# Side-chain changes in a minibinder for a plasmid stabilization system protein

The target is a plasmid stabilization system protein from Bacteria candidate phyla, possibly a single domain of it.

Target sequence: MKIVESHKFRKSFNSLDISVKRKTQKQFNLFLQNVFHPSLNTEKLEPKNKNIWSFRIDKNFRVIFTFTDKEKIYILDIGPHNIYKKIK

Starting binder sequence: QNFKTNSEYMDFVGKLALKIFKRAIKKVKISKKLQKQILRAMAKALKISKEDKIWATPKQLLSLAVNIIKGKLSKKDRKQLMKFYKMFAKLANQ

All structures and binding effects described here are predicted by computation, and none is a laboratory measurement.

1. Binder residue S63, in helix 3, hydrogen-bonds to the target's N34 and rests against its F36. What does S63D do to the starting design? Result: The modelled interaction gets weaker, and the starting design remains the incumbent, the best design so far. The candidate cannot be placed reliably on the target, so its contacts are unknown. A charged carboxylate may be costly to bury beside an aromatic ring.

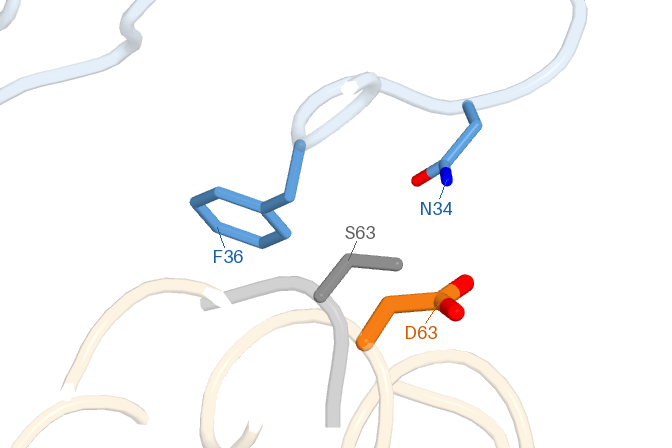
S63D beside target N34 and F36, with the old side chain in gray, the new one in orange and target residues in blue. These views use one predicted model apiece and draw its polar contacts as dashes; the description keeps to bonds found in a majority of the models.

2. In helix 2 of the binder, S49 makes no consistent contact with the target. How does a candidate with S49L compare? Result: The modelled interaction gets much stronger, and this candidate becomes the incumbent. L49 lies against target F36, and binder Q60 now touches that residue too. Leucine probably covers nonpolar surface that the short, polar serine leaves open.

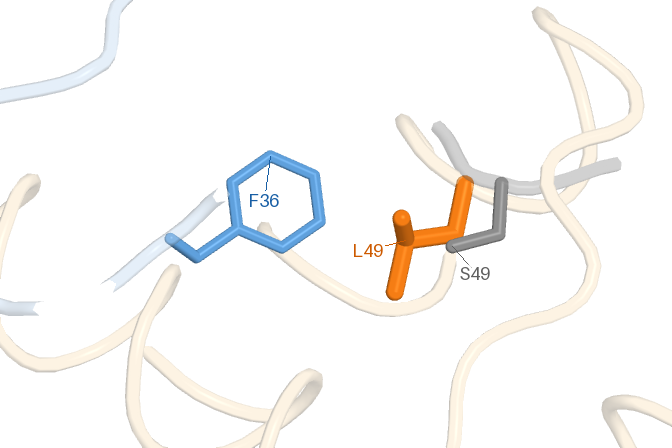
S49L with target F36.

3. Y85, in the binder's helix 4, sits against target P38. What follows from Y85W? Result: Predicted binding strengthens, so W85 joins L49 in the incumbent. The tryptophan keeps the contact with P38 and also reaches target H37. Its broader ring system likely covers more of this target loop than tyrosine can.

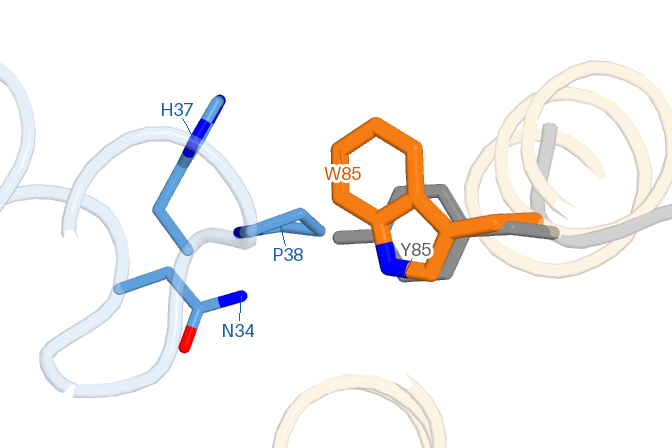
Y85W with target N34, H37 and P38.

4. Binder L64, in helix 3, touches both F36 in a target loop and W53 in a target strand. What is the effect of L64G? Result: The modelled interaction becomes much weaker, and the incumbent stands. G64 only grazes F36 and has no contact with W53, while binder N67 loses its packing against target N41. Removing the side chain probably leaves a gap between the aromatic residues, and glycine may also loosen the helix.

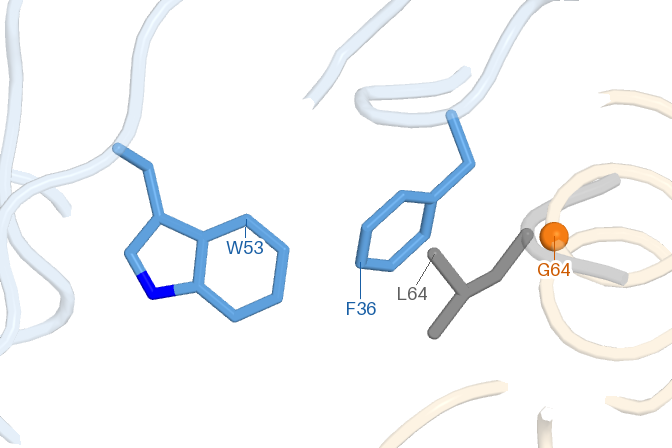
L64G with target F36 and W53.

5. L64N puts an amide where the binder's leucine meets target F36 and W53. How does this candidate fare? Result: Predicted binding falls sharply, and L64 stays. No dependable bound arrangement emerges. Asparagine is roughly as large as leucine, but its polar end is presumably a poor match for two hydrophobic rings.

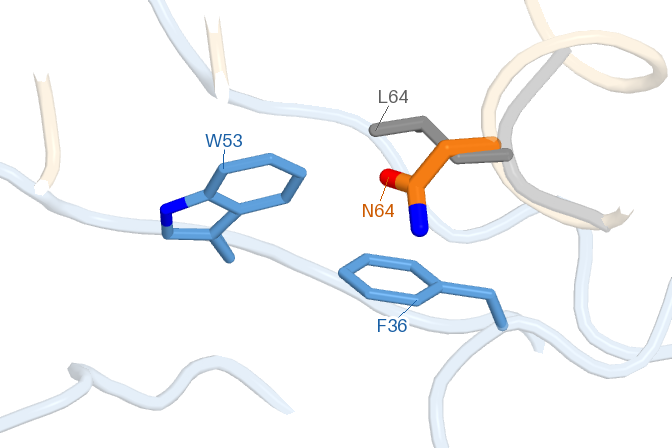
L64N laid onto the incumbent's pose, with target F36 and W53.

6. With L64V, the binder residue touching target F36 and W53 stays hydrophobic but gets shorter. What happens? Result: The modelled interaction weakens, so the change is dropped. V64 touches F36 but not W53. Binder D52 gains packing against target W53, but binder I48 loses it, and binder N67 no longer lies against target N41. Valine seems too short to span both rings, and the neighboring contacts shift.

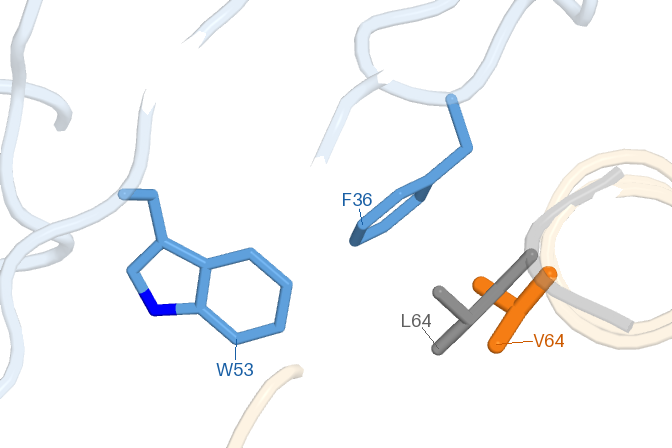
L64V with target F36 and W53.

7. The incumbent's W85 covers target H37 and P38. Where does W85Q leave the design? Result: The modelled interaction is far weaker, and the tryptophan is retained. The candidate's position on the target is uncertain. A flexible, polar glutamine lacks the flat face that tyrosine and tryptophan offer, which suggests that this site favors an aromatic ring.

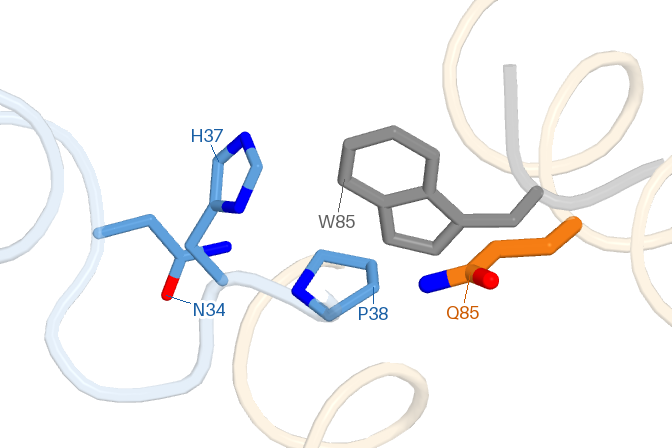
W85Q with target N34, H37 and P38.

8. L64A trims the binder's leucine, which contacts target F36 and W53, to a methyl group. What is the predicted effect? Result: The modelled interaction weakens greatly, and the incumbent is unchanged. A64 still meets F36 but does not reach W53. Alanine suits helices well, so missing side-chain bulk is a likelier cause than a disturbed helix.

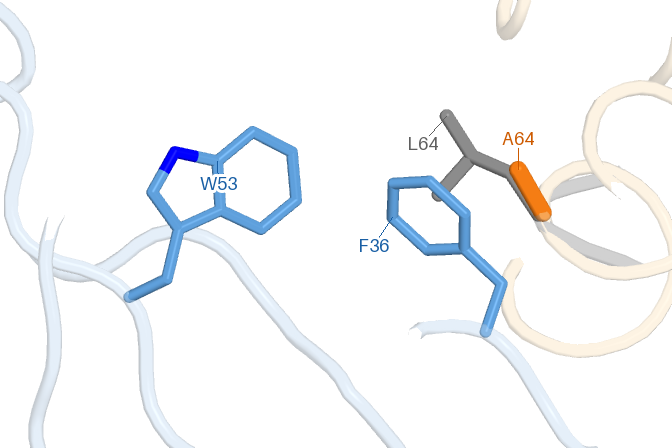
L64A with target F36 and W53.

9. In the incumbent, V66 in helix 3 rests on target P38. What does V66Y bring? Result: It brings a large drop in predicted binding and is not kept. Y66 still touches P38, but binder I54 loses target F36, binder N67 loses its packing on target N41, and binder M82 loses P38. The bulky ring probably crowds this spot and pushes other parts of the interface out of place.

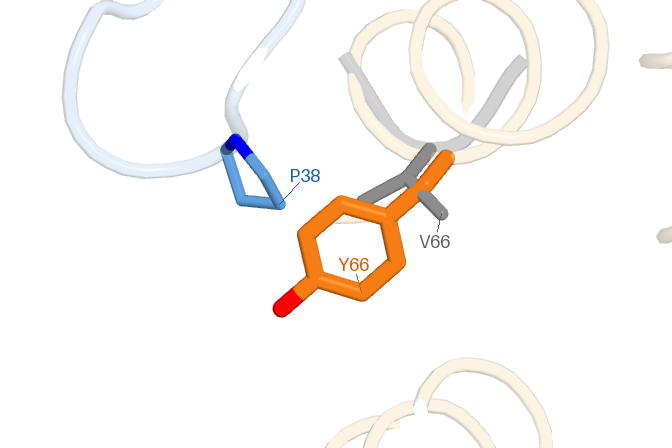
V66Y with target P38.

10. Binder N67, in helix 3, hydrogen-bonds to the backbone of target F36 and lies against target N41. How does N67D compare? Result: The modelled interaction gets much weaker, and N67 stays. The candidate has no trustworthy placement on the target. Aspartate has nearly the same shape as asparagine but lacks its hydrogen-bond donor. If the partner is a backbone carbonyl, the change would replace a bond with a repulsion.

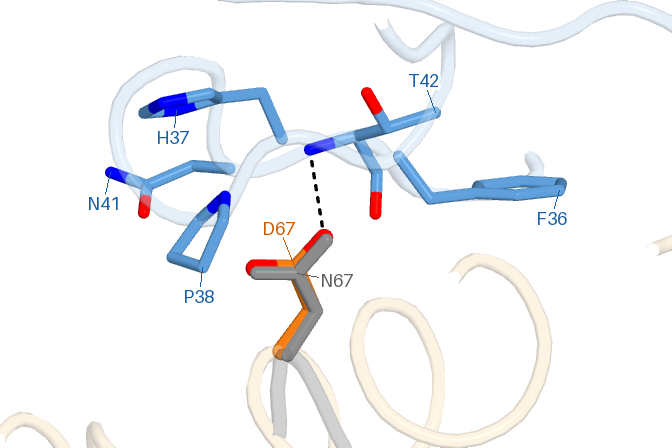
N67D with target F36, H37, P38, N41 and T42.

11. N67H places an imidazole ring where the binder's asparagine bonds to the target's F36 backbone and touches its N41. What is the outcome? Result: Predicted binding is again far weaker, and the incumbent holds. The bound arrangement is too uncertain to read contacts from. Histidine can donate a hydrogen bond, but its larger ring may not present the donor where asparagine does.

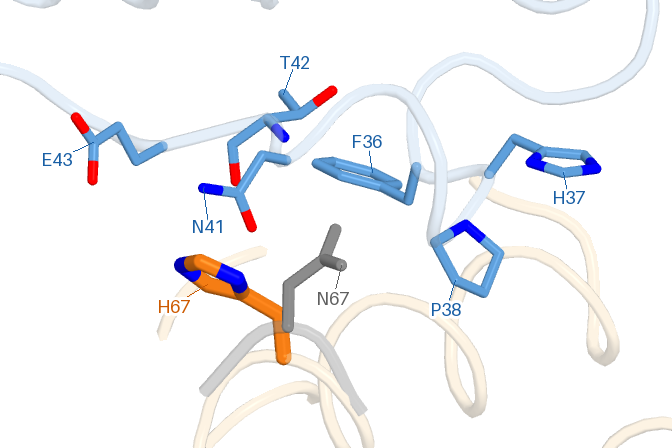
N67H with target F36, H37, P38, N41, T42 and E43.

12. L64S gives the binder a small hydroxyl side chain in place of the leucine on target F36 and W53. How does the design respond? Result: The modelled interaction weakens by a wide margin, so the change is discarded. S64 contacts F36 alone. Serine likely lacks both the reach and the nonpolar surface that this site favors.

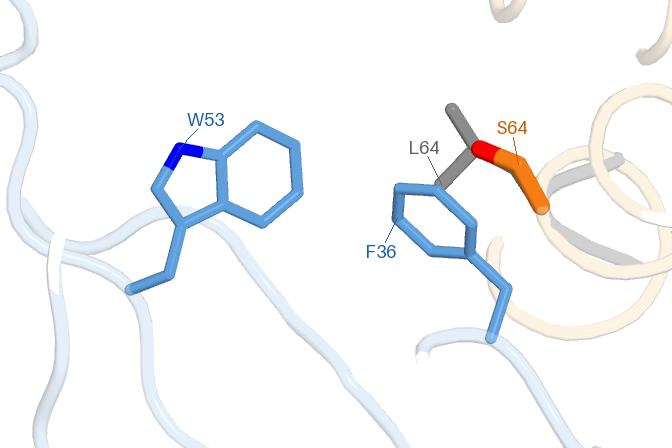
L64S with target F36 and W53.

13. L64I swaps the binder's leucine, in contact with target F36 and W53, for its isomer. What does that do? Result: The modelled interaction gets much weaker, and leucine remains. I64 keeps F36 but misses W53. Binder L49 also loses target F36, and binder N67 loses its packing on target N41. The two isomers are alike in size and hydrophobicity, so shape is the probable cause: isoleucine branches next to the backbone, whereas leucine branches farther out.

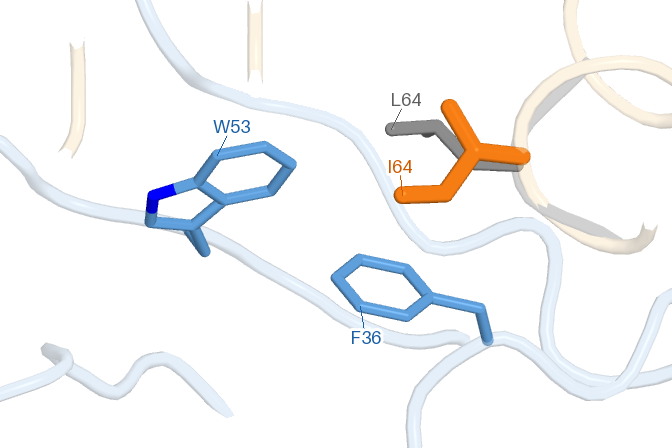
L64I with target F36 and W53.

14. K59, in the binder's helix 3, only brushes target N34. What comes of reversing its charge with K59E? Result: The modelled interaction gets stronger, and the new incumbent carries E59 along with L49 and W85. E59 also makes only glancing contact with N34, so the contacts do not explain the gain. Both proteins are rich in lysine, and reduced electrostatic repulsion is one possibility.

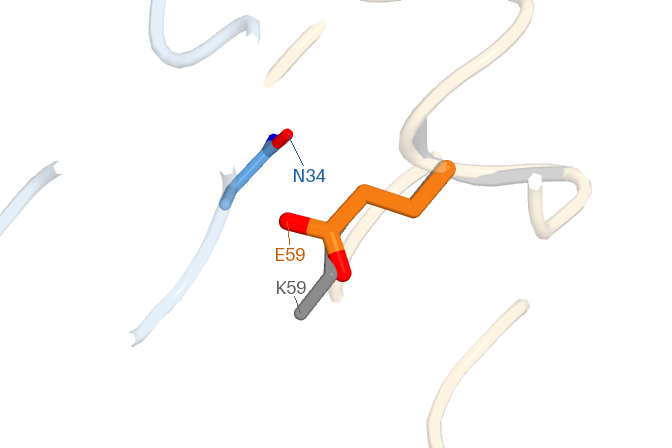
K59E with target N34.

15. S63G removes the binder side chain that hydrogen-bonds to target N34 and touches target F36. How does it compare with the incumbent? Result: Predicted binding weakens, and S63 is kept. G63 has no bond to N34 and hardly meets F36. A backbone hydrogen bond appears between binder E59 and target N34, but binder I54 and Q60 lose F36, and binder W85 loses target H37. The small serine appears to help hold the target loop in register with these residues.

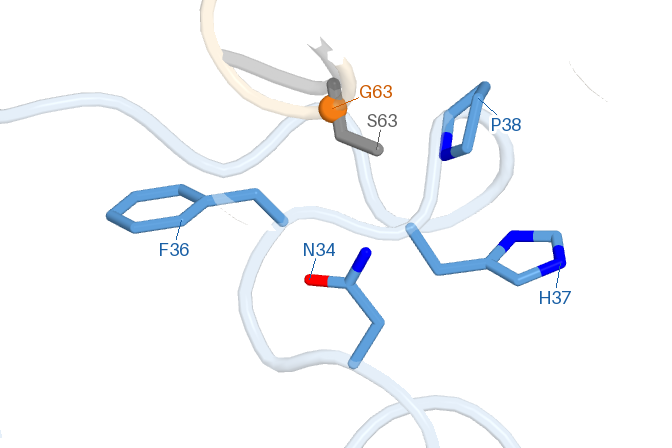
S63G with target N34, F36, H37 and P38.

16. V66A shortens the binder residue that rests on target P38. What is the effect? Result: The modelled interaction is weaker, and valine stays. A66 makes no lasting contact with the target. Taken with V66Y, this suggests that the position needs enough bulk to reach the proline but has little room for more.

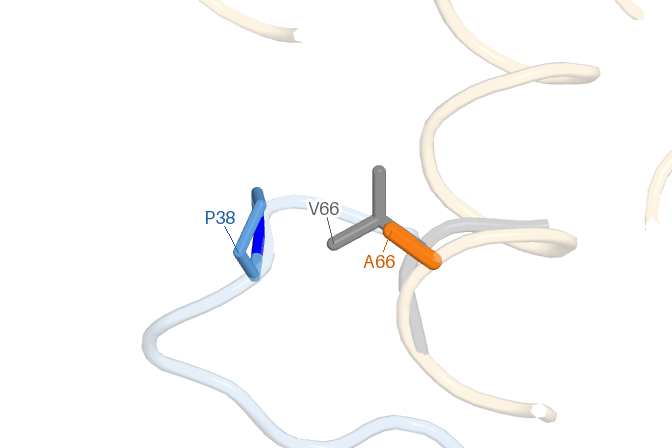
V66A with target P38.

17. T57 lies in a binder loop and has no regular contact with the target. What does T57S do? Result: The modelled interaction is essentially unchanged, and the incumbent keeps T57. S57 likewise makes no consistent contact. Losing a methyl group away from the target, while keeping the hydroxyl, probably matters little.

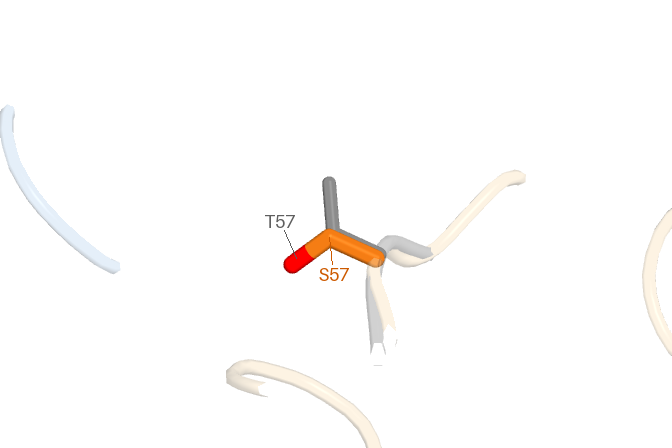
T57S, with no target residue close enough to be drawn.

18. L64A is now made in the incumbent that carries E59, where L64 still touches target F36 and W53. How does it fare here? Result: The modelled interaction gets weaker, and the change is not adopted. As before, A64 reaches F36 but not W53, which is the likely cost. The drop is less severe than in candidate 8, for reasons the contacts do not reveal.

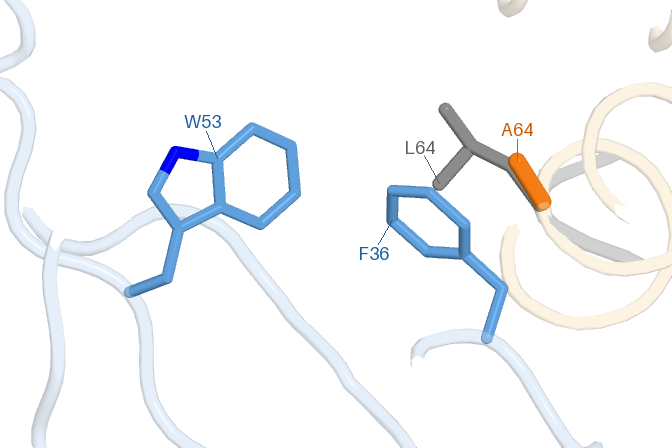
L64A with target F36 and W53.

19. N67H is also made alongside E59, replacing the binder asparagine that bonds to the target's F36 backbone and touches its N41. What happens in this setting? Result: Predicted binding weakens, though less steeply than in candidate 11, and the incumbent stands. This time the contacts can be read: H67 lies against N41 and hydrogen-bonds to the backbone of target T42 instead of F36. The new bond apparently does not make up for the one it replaces.

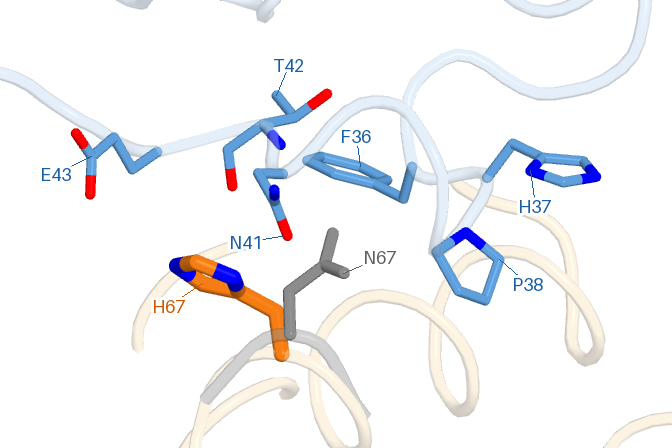
N67H with target F36, H37, P38, N41, T42 and E43.

The best design overall is candidate 14, which carries S49L, Y85W and K59E. Its modelled interaction is much stronger than that of the starting design, and its interface is predicted with confidence.

Final binder sequence: QNFKTNSEYMDFVGKLALKIFKRAIKKVKISKKLQKQILRAMAKALKILKEDKIWATPEQLLSLAVNIIKGKLSKKDRKQLMKFWKMFAKLANQ

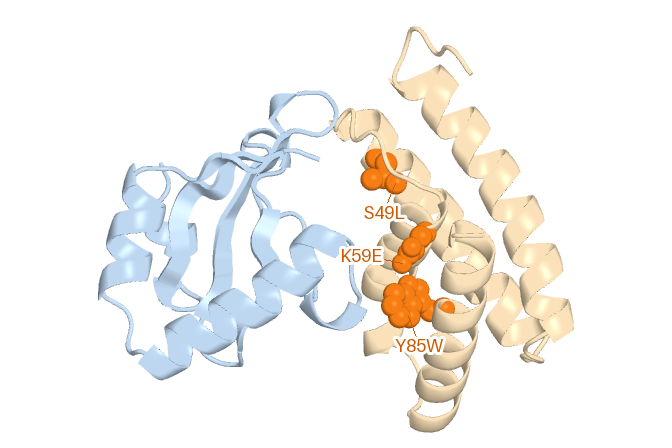
The whole final complex, with the target in pale blue, the binder in pale orange and the side chains that differ from the start as orange spheres.

What this target wants from a binder, according to the predictions, is first a close-fitting cover for its F36 and W53. Binder L64 and I54 touch both, L49 and Q60 add to the packing on F36, and I48 lies against W53. Leucine is favored over serine at binder position 49, and over every alternative tried at position 64, including the hydrophobic valine and isoleucine. Around target H37 and P38, the predictions favor a broad aromatic side chain at binder position 85, with tryptophan the best of those tried. They also favor a medium-sized valine at position 66, which shares P38 with binder M82.

The target's loop also calls for precisely placed, neutral polar groups: binder S63 for target N34, and binder N67 for the backbone of target F36. Glutamate is favored over lysine at binder position 59, though the reason is uncertain. Other contacts persist from the start but are untested by any change. Binder D52 forms a salt bridge with target K44 and a hydrogen bond with target W53, and binder K70 bonds to target N41 and the P38 backbone. Binder I54 also touches target F67, and binder W55 rests on the target's own K70.

On the binder, the predictions argue against aspartate or glycine at position 63, and against smaller, polar or beta-branched residues at 64. They also disfavor tyrosine or alanine at 66, aspartate or histidine at 67, and glutamine in place of the ring at 85.